Optimising a minibinder against phytanoyl-CoA dioxygenase PhyH

The target is the phytanoyl-CoA dioxygenase PhyH from Micromonosporaceae, possibly a single domain of it, and the binder is an 85-residue minibinder.

Target sequence: MDHGEVGMLFLSAVDPGQGAQQPHFDAGVYPLPREVEAETNVIWALDDFTADNGATLVAPGSHRWAAARQPAADELVPVVMPAGHALVYSGRLWHAAGHNRSRATRRALICEHVLPWLRPADNHILATGVEGLRTIGPQLRRLTGVAMASEYLGLVAGRDSELWLTERP

Starting binder, the first template: MKEKLKKTFKEFLKSVGISEEEFENNPELQEVKKAIVEAIIEAMKKKKKLELPEDILKKFDKLMKKYVLDKLKDGDLVVLPNKDQ

Backbone model:
Amino acid sequence: MDHGEVGMLFLSAVDPGQGAQQPHFDAGVYPLPREVEAETNVIWALDDFTADNGATLVAPGSHRWAAARQPAADELVPVVMPAGHALVYSGRLWHAAGHNRSRATRRALICEHVLPWLRPADNHILATGVEGLRTIGPQLRRLTGVAMASEYLGLVAGRDSELWLTERP
Amino acid sequence: MKEKLKKTFKEFLKSVGISEEEFENNPELQEVKKAIVEAIIEAMKKKKKLELPEDILKKFDKLMKKYVLDKLKDGDLVVLPNKDQ
């Protein structure tokens, strides 16, 4: 499976008393048929994940469900794991941050890897800027999404994006 | 907080099968660990978005592809480490 490029990397925190998130699947942000495996994602526990502290809830096997099916509350199961462990999952998996009934914030590092022809959630091109993009190597540029995704996806004024970027006055 | 995050990232490395010897002999892993720990601390102290230098983000992505992403088989979810628990 092509795991794609890093599209988003962020710190997730669930504070004491924070209620459960509505269930979702990460690939649902794209206007694509649900059958498309648009991303592969990782949640790294920075704190212990427990049944009571806002651990991620998942609907096991839900990445295979038909488009109209949504999880019932009793189909969501907390991912209990110690700090340092990780959940690796398809972007089609139904999940949510759980309710944090504990007295401490639960933190995780979340990394999303998306197909290279999809726009990442973070706009790395703008965040890096043209001068920044010129100073990093081609592999790093690919992570921003500035590189051509195919022969014709990503052109700048009819030119290859990396040629346009590096061929300047 | 810093010591907790360092311990947590040591557990990450063990979870994906990176030995202590492999970590000690890999300056790239050490650099990435240090940068991520510092970025998390700064984001929490300043209540701002996590920010990593672009060269560190590249090194992190390379490590994720090498050690983590291929653990997902046939779309099934995986909790790492699986075999040590």

Every structure and every verdict on binding here is computed from modelled interfaces; none is an experimental measurement.

The first candidate carries two mutations, D61A and L77Y. In the template, D61 on helix 4 hydrogen-bonds to target H113 but also sits close to target E5, which has the same charge. L77, on the short strand near the C-terminus, lies against target V58, L87 and L93. Following D61A and L77Y, this binder is predicted to bind the target more strongly, and it becomes the template. A61 keeps only its contact with V6, while Y77 holds all three of L77's partners and adds P60 and Y89. The larger aromatic ring probably covers more of this greasy patch, and removing D61 also ends a likely repulsion; the two effects can't be separated.

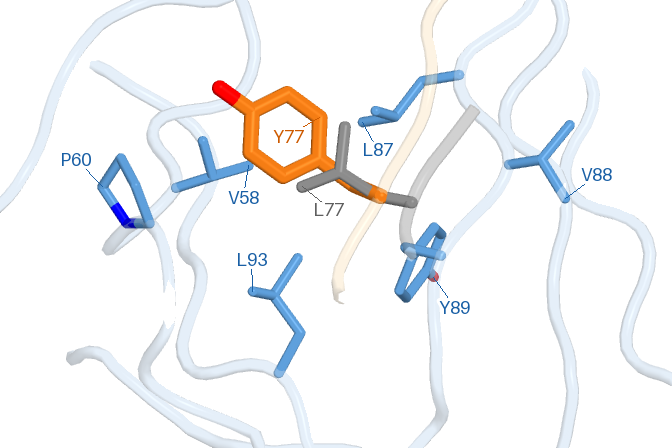
L77Y in close-up, with the old side chain in gray, the new one in orange and target residues V58, P60, L87, V88, Y89 and L93 in blue. Dashes in these pictures mark polar contacts in a single prediction; the text follows the consensus of the predictions, so the two can differ.

Next come L69Y and L72T, both on helix 4. L69 sits against target H113, and L72 against target V88, Y89 and S90. L69Y with L72T vs. the running best: far weaker, by prediction, so the template stays. The model no longer places this binder reliably on the target, so there are no new contacts to interpret. One plausible reason is that threonine is smaller and more polar than the leucine that covers V88 and Y89, but L69Y may be equally to blame.

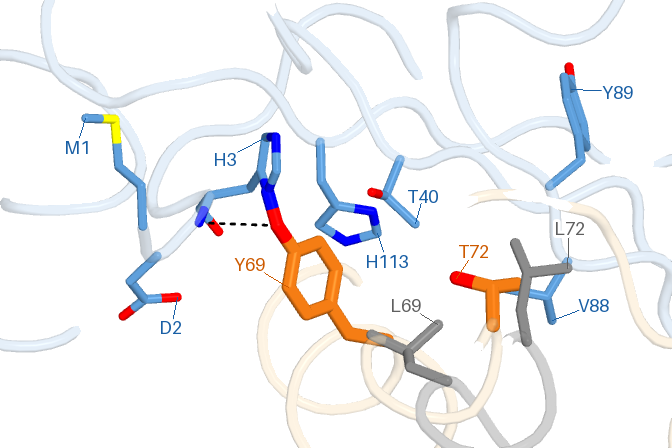
L69Y and L72T in close-up, with target residues M1, D2, H3, T40, V88, Y89 and H113.

The next candidate combines F12Y and L52R. F12, on helix 1, rests against target W44, G84 and A86, and its backbone pairs with that of G84. L52, in the loop before helix 4, only grazes target L9. The predicted interaction between the target and the F12Y, L52R variant suffers badly, and the template is kept. Here too the binding pose becomes unreliable. L52R brings a positive charge towards a hydrophobic leucine and F12Y adds a hydroxyl to a ring in a mostly nonpolar site; either could be unwelcome.

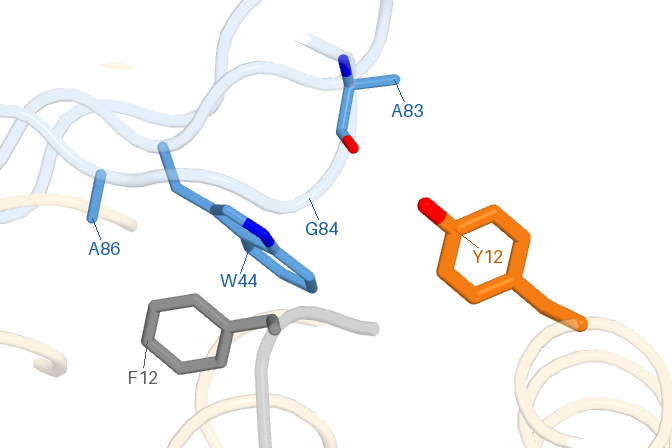
F12Y in close-up, laid onto the earlier design's pose, with target residues W44, A83, G84 and A86.

T8D and L80V follow. T8 on helix 1 touches target L46 and A83. L80, on the C-terminal strand, rests against target V88 and makes backbone hydrogen bonds to H85 and A86. Following T8D and L80V, this binder is predicted to bind the target more weakly, so neither mutation is carried forward. D8 keeps only a light touch on A83, and V80 keeps the A86 pairing but loses V88. The salt bridge from binder K4 to target D47 also disappears. Valine is shorter than leucine, which probably explains the lost V88 contact, though T8D may contribute to the weaker prediction.

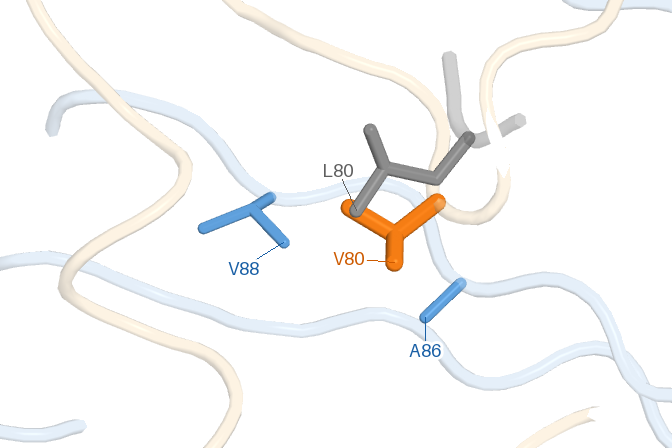
L80V in close-up, with target residues A86 and V88.

Another candidate pairs F9Y with L69I. F9, on helix 1, lies against target W44, and L69 again against target H113. F9Y with L69I vs. the running best: far weaker in the model, and the template is unchanged. The pose is too uncertain to show what either new side chain does. Both replacements are conservative, one adding a hydroxyl and the other only moving a branch, so the contacts don't account for so large a predicted loss.

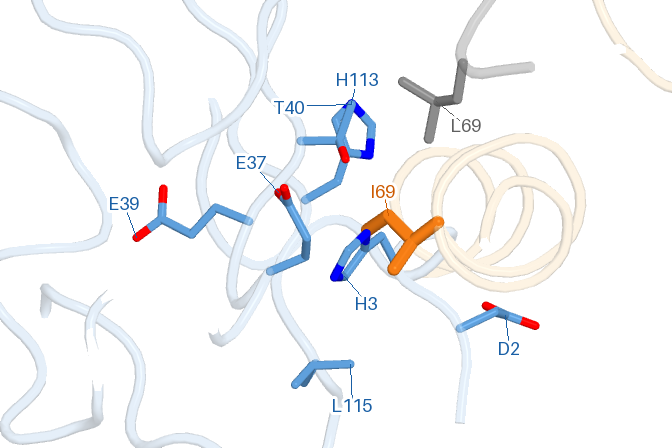
L69I in close-up, laid onto the earlier design's pose, with target residues D2, H3, E37, E39, T40, H113 and L115.

G75S and D76Y alter the loop leading into the C-terminal strand. G75 passes lightly by target H63 and S90. D76 does more: its side chain hydrogen-bonds to the backbone of target G61, it leans on G61 and H63, and its backbone pairs with that of S90. The interaction between the target and the G75S, D76Y variant suffers greatly in the prediction, and the template remains. No dependable pose survives. Tyrosine lacks the carboxylate that aspartate offers to G61, which may be the main cost, although G75S can't be cleared.

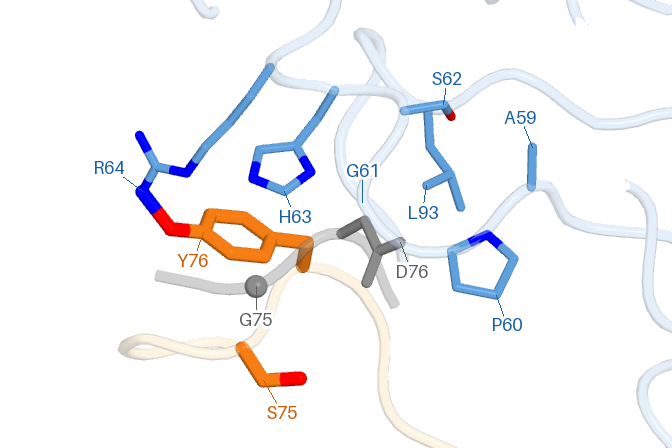
G75S and D76Y in close-up, with target residues A59, P60, G61, S62, H63, R64 and L93.

Position 75 changes again in the next candidate, this time as G75R, together with N82P. G75 is still the light neighbour of target H63 and S90, while N82, just beyond the strand, has no steady contact with the target. Following G75R and N82P, this binder is predicted to bind the target more strongly, and both mutations enter the template. Yet R75 only brushes the same two residues, and P82 still touches nothing consistently. The contacts don't explain the gain, nor do they show which mutation brings it.

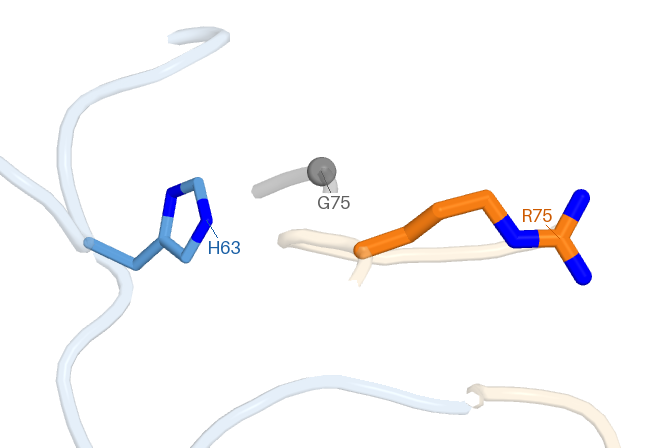
G75R in close-up, with target residue H63.

Now K58A and L80H. K58, on helix 4, lays its long side chain along target L140 and L143. L80 keeps its place against target V88, with its backbone paired to A86. K58A with L80H vs. the running best: far weaker, as predicted, and the template stands. A58 reaches only L140, and H80 keeps the backbone pairing but not the V88 contact. Binder E54 and F60 gain some contacts, while F12 loses A86. Histidine is more polar than leucine and probably suits the nonpolar V88 less well, though the shortened side chain at 58 may matter too.

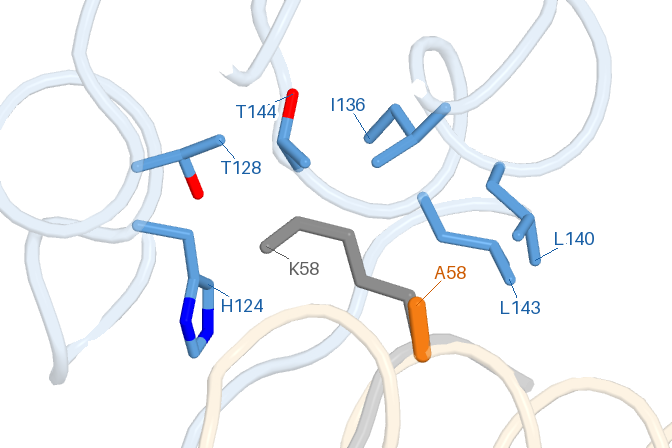
K58A in close-up, with target residues H124, T128, I136, L140, L143 and T144.

F12D and L80F come together next. F12 sits against target W44 and A86, and L80 against target V88. The interaction between the target and the F12D, L80F variant is predicted to suffer severely, so the template is retained. The model loses its grip on the pose, leaving no new contacts to read. F12D replaces an aromatic ring with a negative charge beside a tryptophan and an alanine, a likely source of trouble. L80F puts a bulkier group at the strand and could add to it.

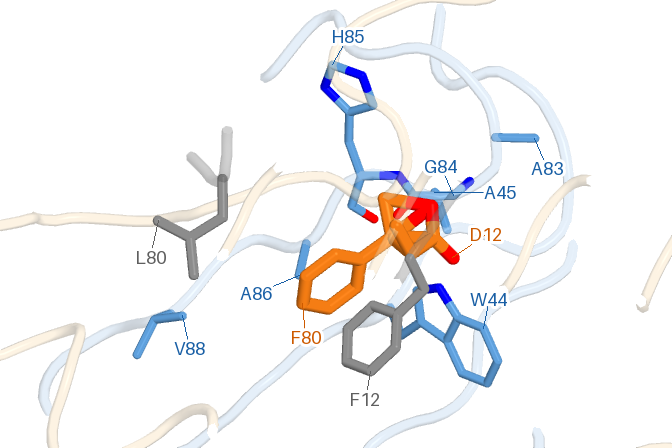
F12D and L80F in close-up, laid onto the earlier design's pose, with target residues W44, A45, A83, G84, H85, A86 and V88.

E54P and K62I both fall on helix 4. E54 lightly touches target H124, A127 and T128, and K62 skims target Q139. Following E54P and K62I, this binder is predicted to bind the target more weakly, and the template stays as it is. I62 actually gains contact with Q139, L140 and L143, but P54 retains only a faint touch on T128. Elsewhere, the hydrogen bond from binder S15 to the backbone of target G84 is lost. Proline can't offer H124 the acidic group that glutamate does, which may outweigh the added greasy contact.

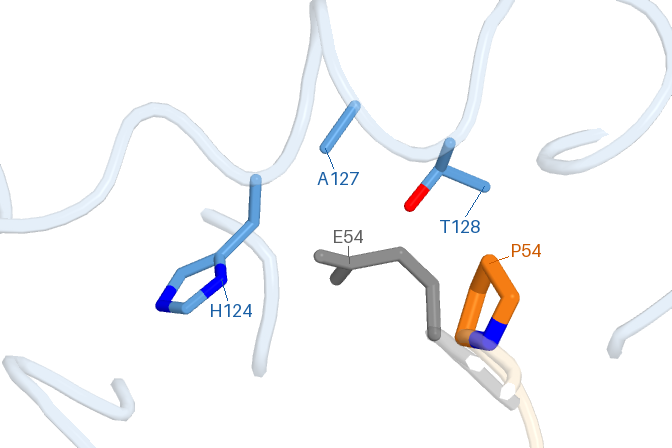
E54P in close-up, with target residues H124, A127 and T128.

The next pair is K65S and L72F. K65, on helix 4, forms a salt bridge with target D2, and L72 covers target V88, Y89 and S90. K65S with L72F vs. the running best: far weaker, according to the model, and neither mutation is kept. F72 holds every contact L72 had and adds T40, whereas S65 has no steady partner. Serine carries no charge to pair with D2, so the lost salt bridge is a reasonable suspect, but the bulkier F72 may also carry a cost that its contacts don't show.

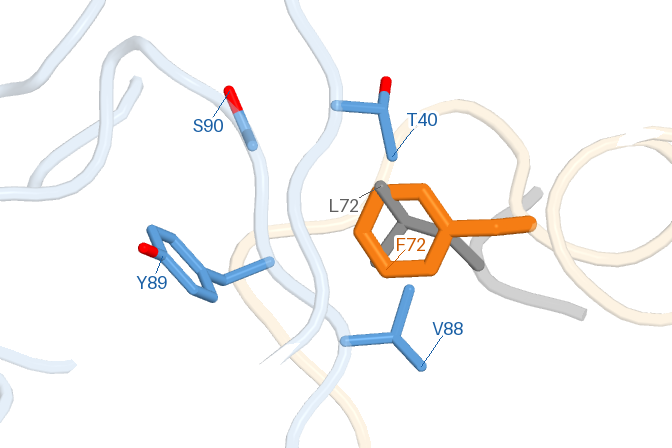
L72F in close-up, with target residues T40, V88, Y89 and S90.

R75G and Y77I return to two positions already changed in the template. R75 brushes target H63 and S90, and Y77 spreads over target V58, P60, L87, Y89 and L93. The predicted interaction between the target and the R75G, Y77I variant suffers heavily, and the template is untouched. The pose becomes unreliable. Glycine at 75 was present in earlier templates that were modelled with a clear pose, so the loss of the aromatic ring at 77 looks the likelier cause, though this pair doesn't prove it.

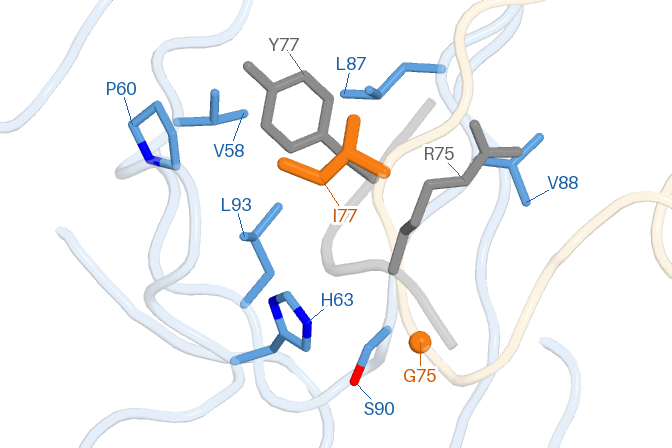
R75G and Y77I in close-up, with target residues V58, P60, H63, L87, V88, S90 and L93.

F12L and L80V are tried together. F12 rests on target W44 and A86, L80 on target V88. Following F12L and L80V, this binder is predicted to bind the target far more weakly, so the template carries on unchanged. L12 still meets W44 but no longer A86, and V80 keeps its backbone pairing with A86 while losing V88, as it did alongside T8D. Both new side chains are smaller than the old ones, and the thinner hydrophobic cover is probably what hurts.

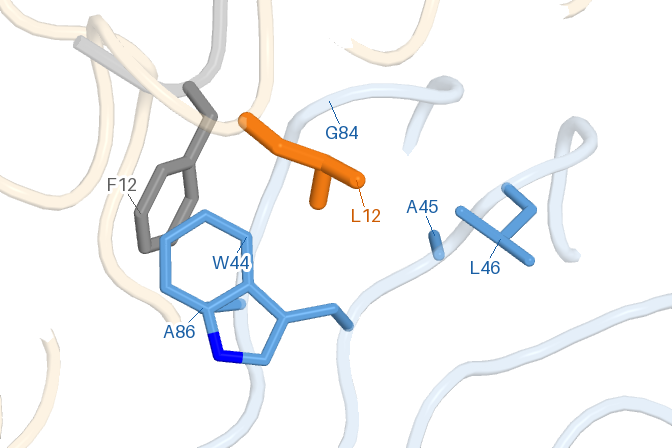
F12L in close-up, with target residues W44, A45, L46, G84 and A86.

K59E and K65M affect two lysines on helix 4. K59 just reaches target L140, and K65 holds its salt bridge with target D2. K59E with K65M vs. the running best: far weaker, in the prediction, and the template is not replaced. E59 sits more firmly against L140, and M65 settles on G4 and L143, but the bond to D2 is gone. Methionine has the length of lysine without its charge, so the missing salt bridge may matter more than the new contacts. The charge reversal at 59 remains a second possible cause.

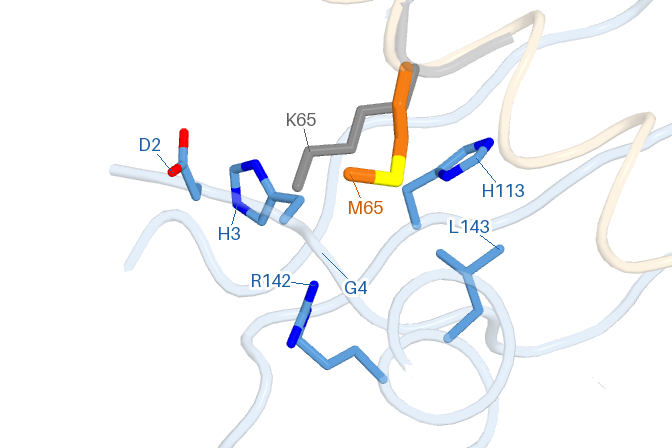
K65M in close-up, with target residues D2, H3, G4, H113, R142 and L143.

E54N and V78I come next. E54 lightly touches target H124, A127 and T128. V78, on the C-terminal strand, lies against target V88 and pairs with its backbone. The interaction between the target and the E54N, V78I variant suffers in the prediction, and the template holds. I78 reproduces both of V78's contacts. N54 still grazes A127 and T128 but not H124, and S15 loses its hydrogen bond to the backbone of G84. Asparagine is shorter than glutamate and uncharged, which could explain the lost touch on H124, though V78I isn't ruled out.

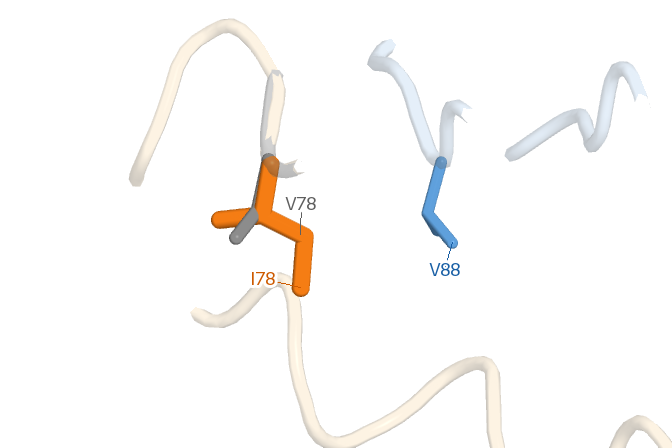
V78I in close-up, with target residue V88.

M44I and M64Q swap two methionines. M44, on helix 3, lies against target R107, and M64, on helix 4, against target V42 and H113. Following M44I and M64Q, this binder is predicted to bind the target more strongly, and both mutations join the template. I44 stays on R107. Q64 keeps V42, adds C111 and hydrogen-bonds to H113. Glutamine has a polar amide that methionine lacks, so the new hydrogen bond is a likely part of the gain, though M44I may share in it.

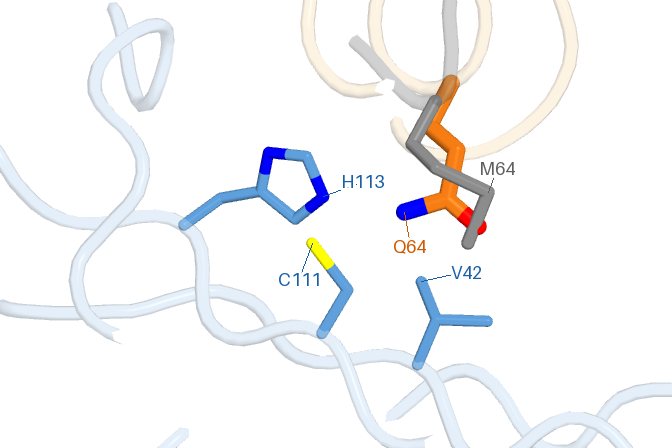
M64Q in close-up, with target residues V42, C111 and H113.

K33R and K46E lie on helix 3, where neither lysine has a steady contact with the target. K33R with K46E vs. the running best: equivalent, by prediction, and the template is left as it was. R33 and E46 have no steady target contact either. This fits positions that face away from the interface, where even a reversed charge seems to cost little.

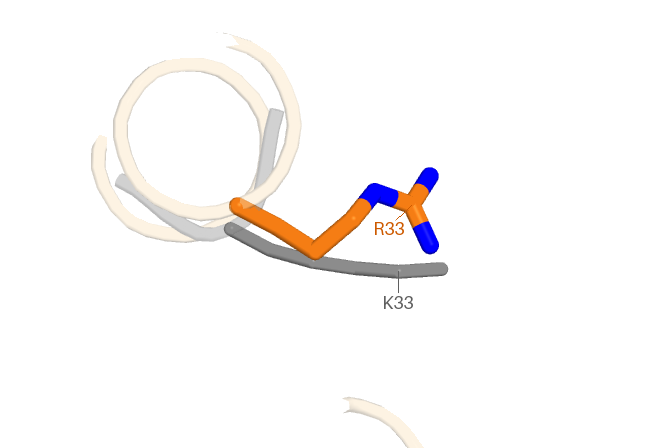
K33R in close-up, with no target residue near enough to be drawn.

E11K and Y77F make up another pair. E11, on helix 1, sits against target G84, and Y77 covers target V58, P60, L87, Y89 and L93. The interaction between the target and the E11K, Y77F variant is predicted to be essentially unaffected, and the template keeps E11 and Y77. K11 touches A83 and G84 only lightly, while F77 meets all five of tyrosine's partners. The aromatic ring, rather than the hydroxyl, probably does most of the work at 77, unless two small opposite effects cancel.

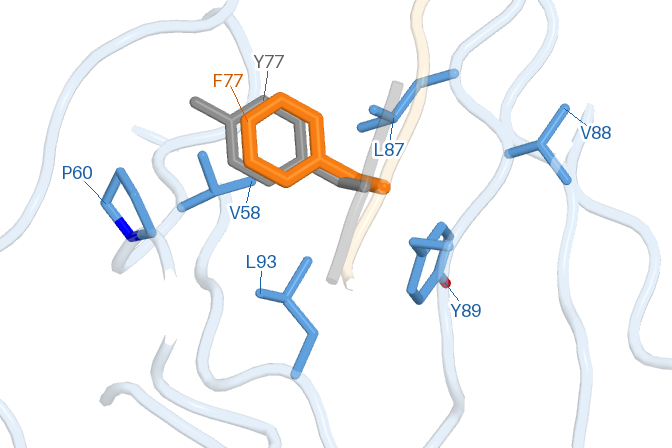
Y77F in close-up, with target residues V58, P60, L87, V88, Y89 and L93.

The best design overall is therefore the template that gained M44I and M64Q, which also carries D61A, G75R, L77Y and N82P. It is predicted to bind far more strongly than the starting binder.

Final binder: MKEKLKKTFKEFLKSVGISEEEFENNPELQEVKKAIVEAIIEAIKKKKKLELPEDILKKFAKLQKKYVLDKLKDRDYVVLPPKDQ

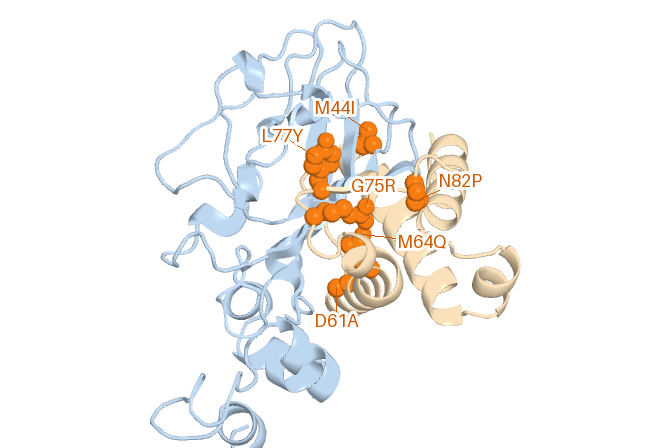
The whole final complex, with the target in pale blue, the binder in pale orange and the side chains that differ from the start as orange spheres.

What the predictions favor for this target is a mostly hydrophobic binder surface with a few well-placed polar groups. At 77, an aromatic ring suits the patch of target V58, P60, L87, Y89 and L93; tyrosine and phenylalanine look interchangeable, and isoleucine is best avoided. Phenylalanine at 12, against W44, and leucine at 80, against V88, are worth keeping: every replacement tried at either falls short, though always beside another mutation. Leucines at 69 and 72 deserve the same caution.

Among polar positions, a lysine at 65 can pair with target D2, and both candidates that lose it are predicted to be far weaker. Glutamate at 54, near H124, aspartate at 76, by G61, and glutamine at 64, bonded to H113, also look useful, again without isolated proof. At 61, a small neutral residue avoids placing a negative charge near target E5. Arginine at 75 and proline at 82 come with a gain that the contacts leave unexplained, while 33 and 46 appear free to vary. Above all, the predictions warn against trimming or charging the hydrophobic side chains that cover W44 and V88.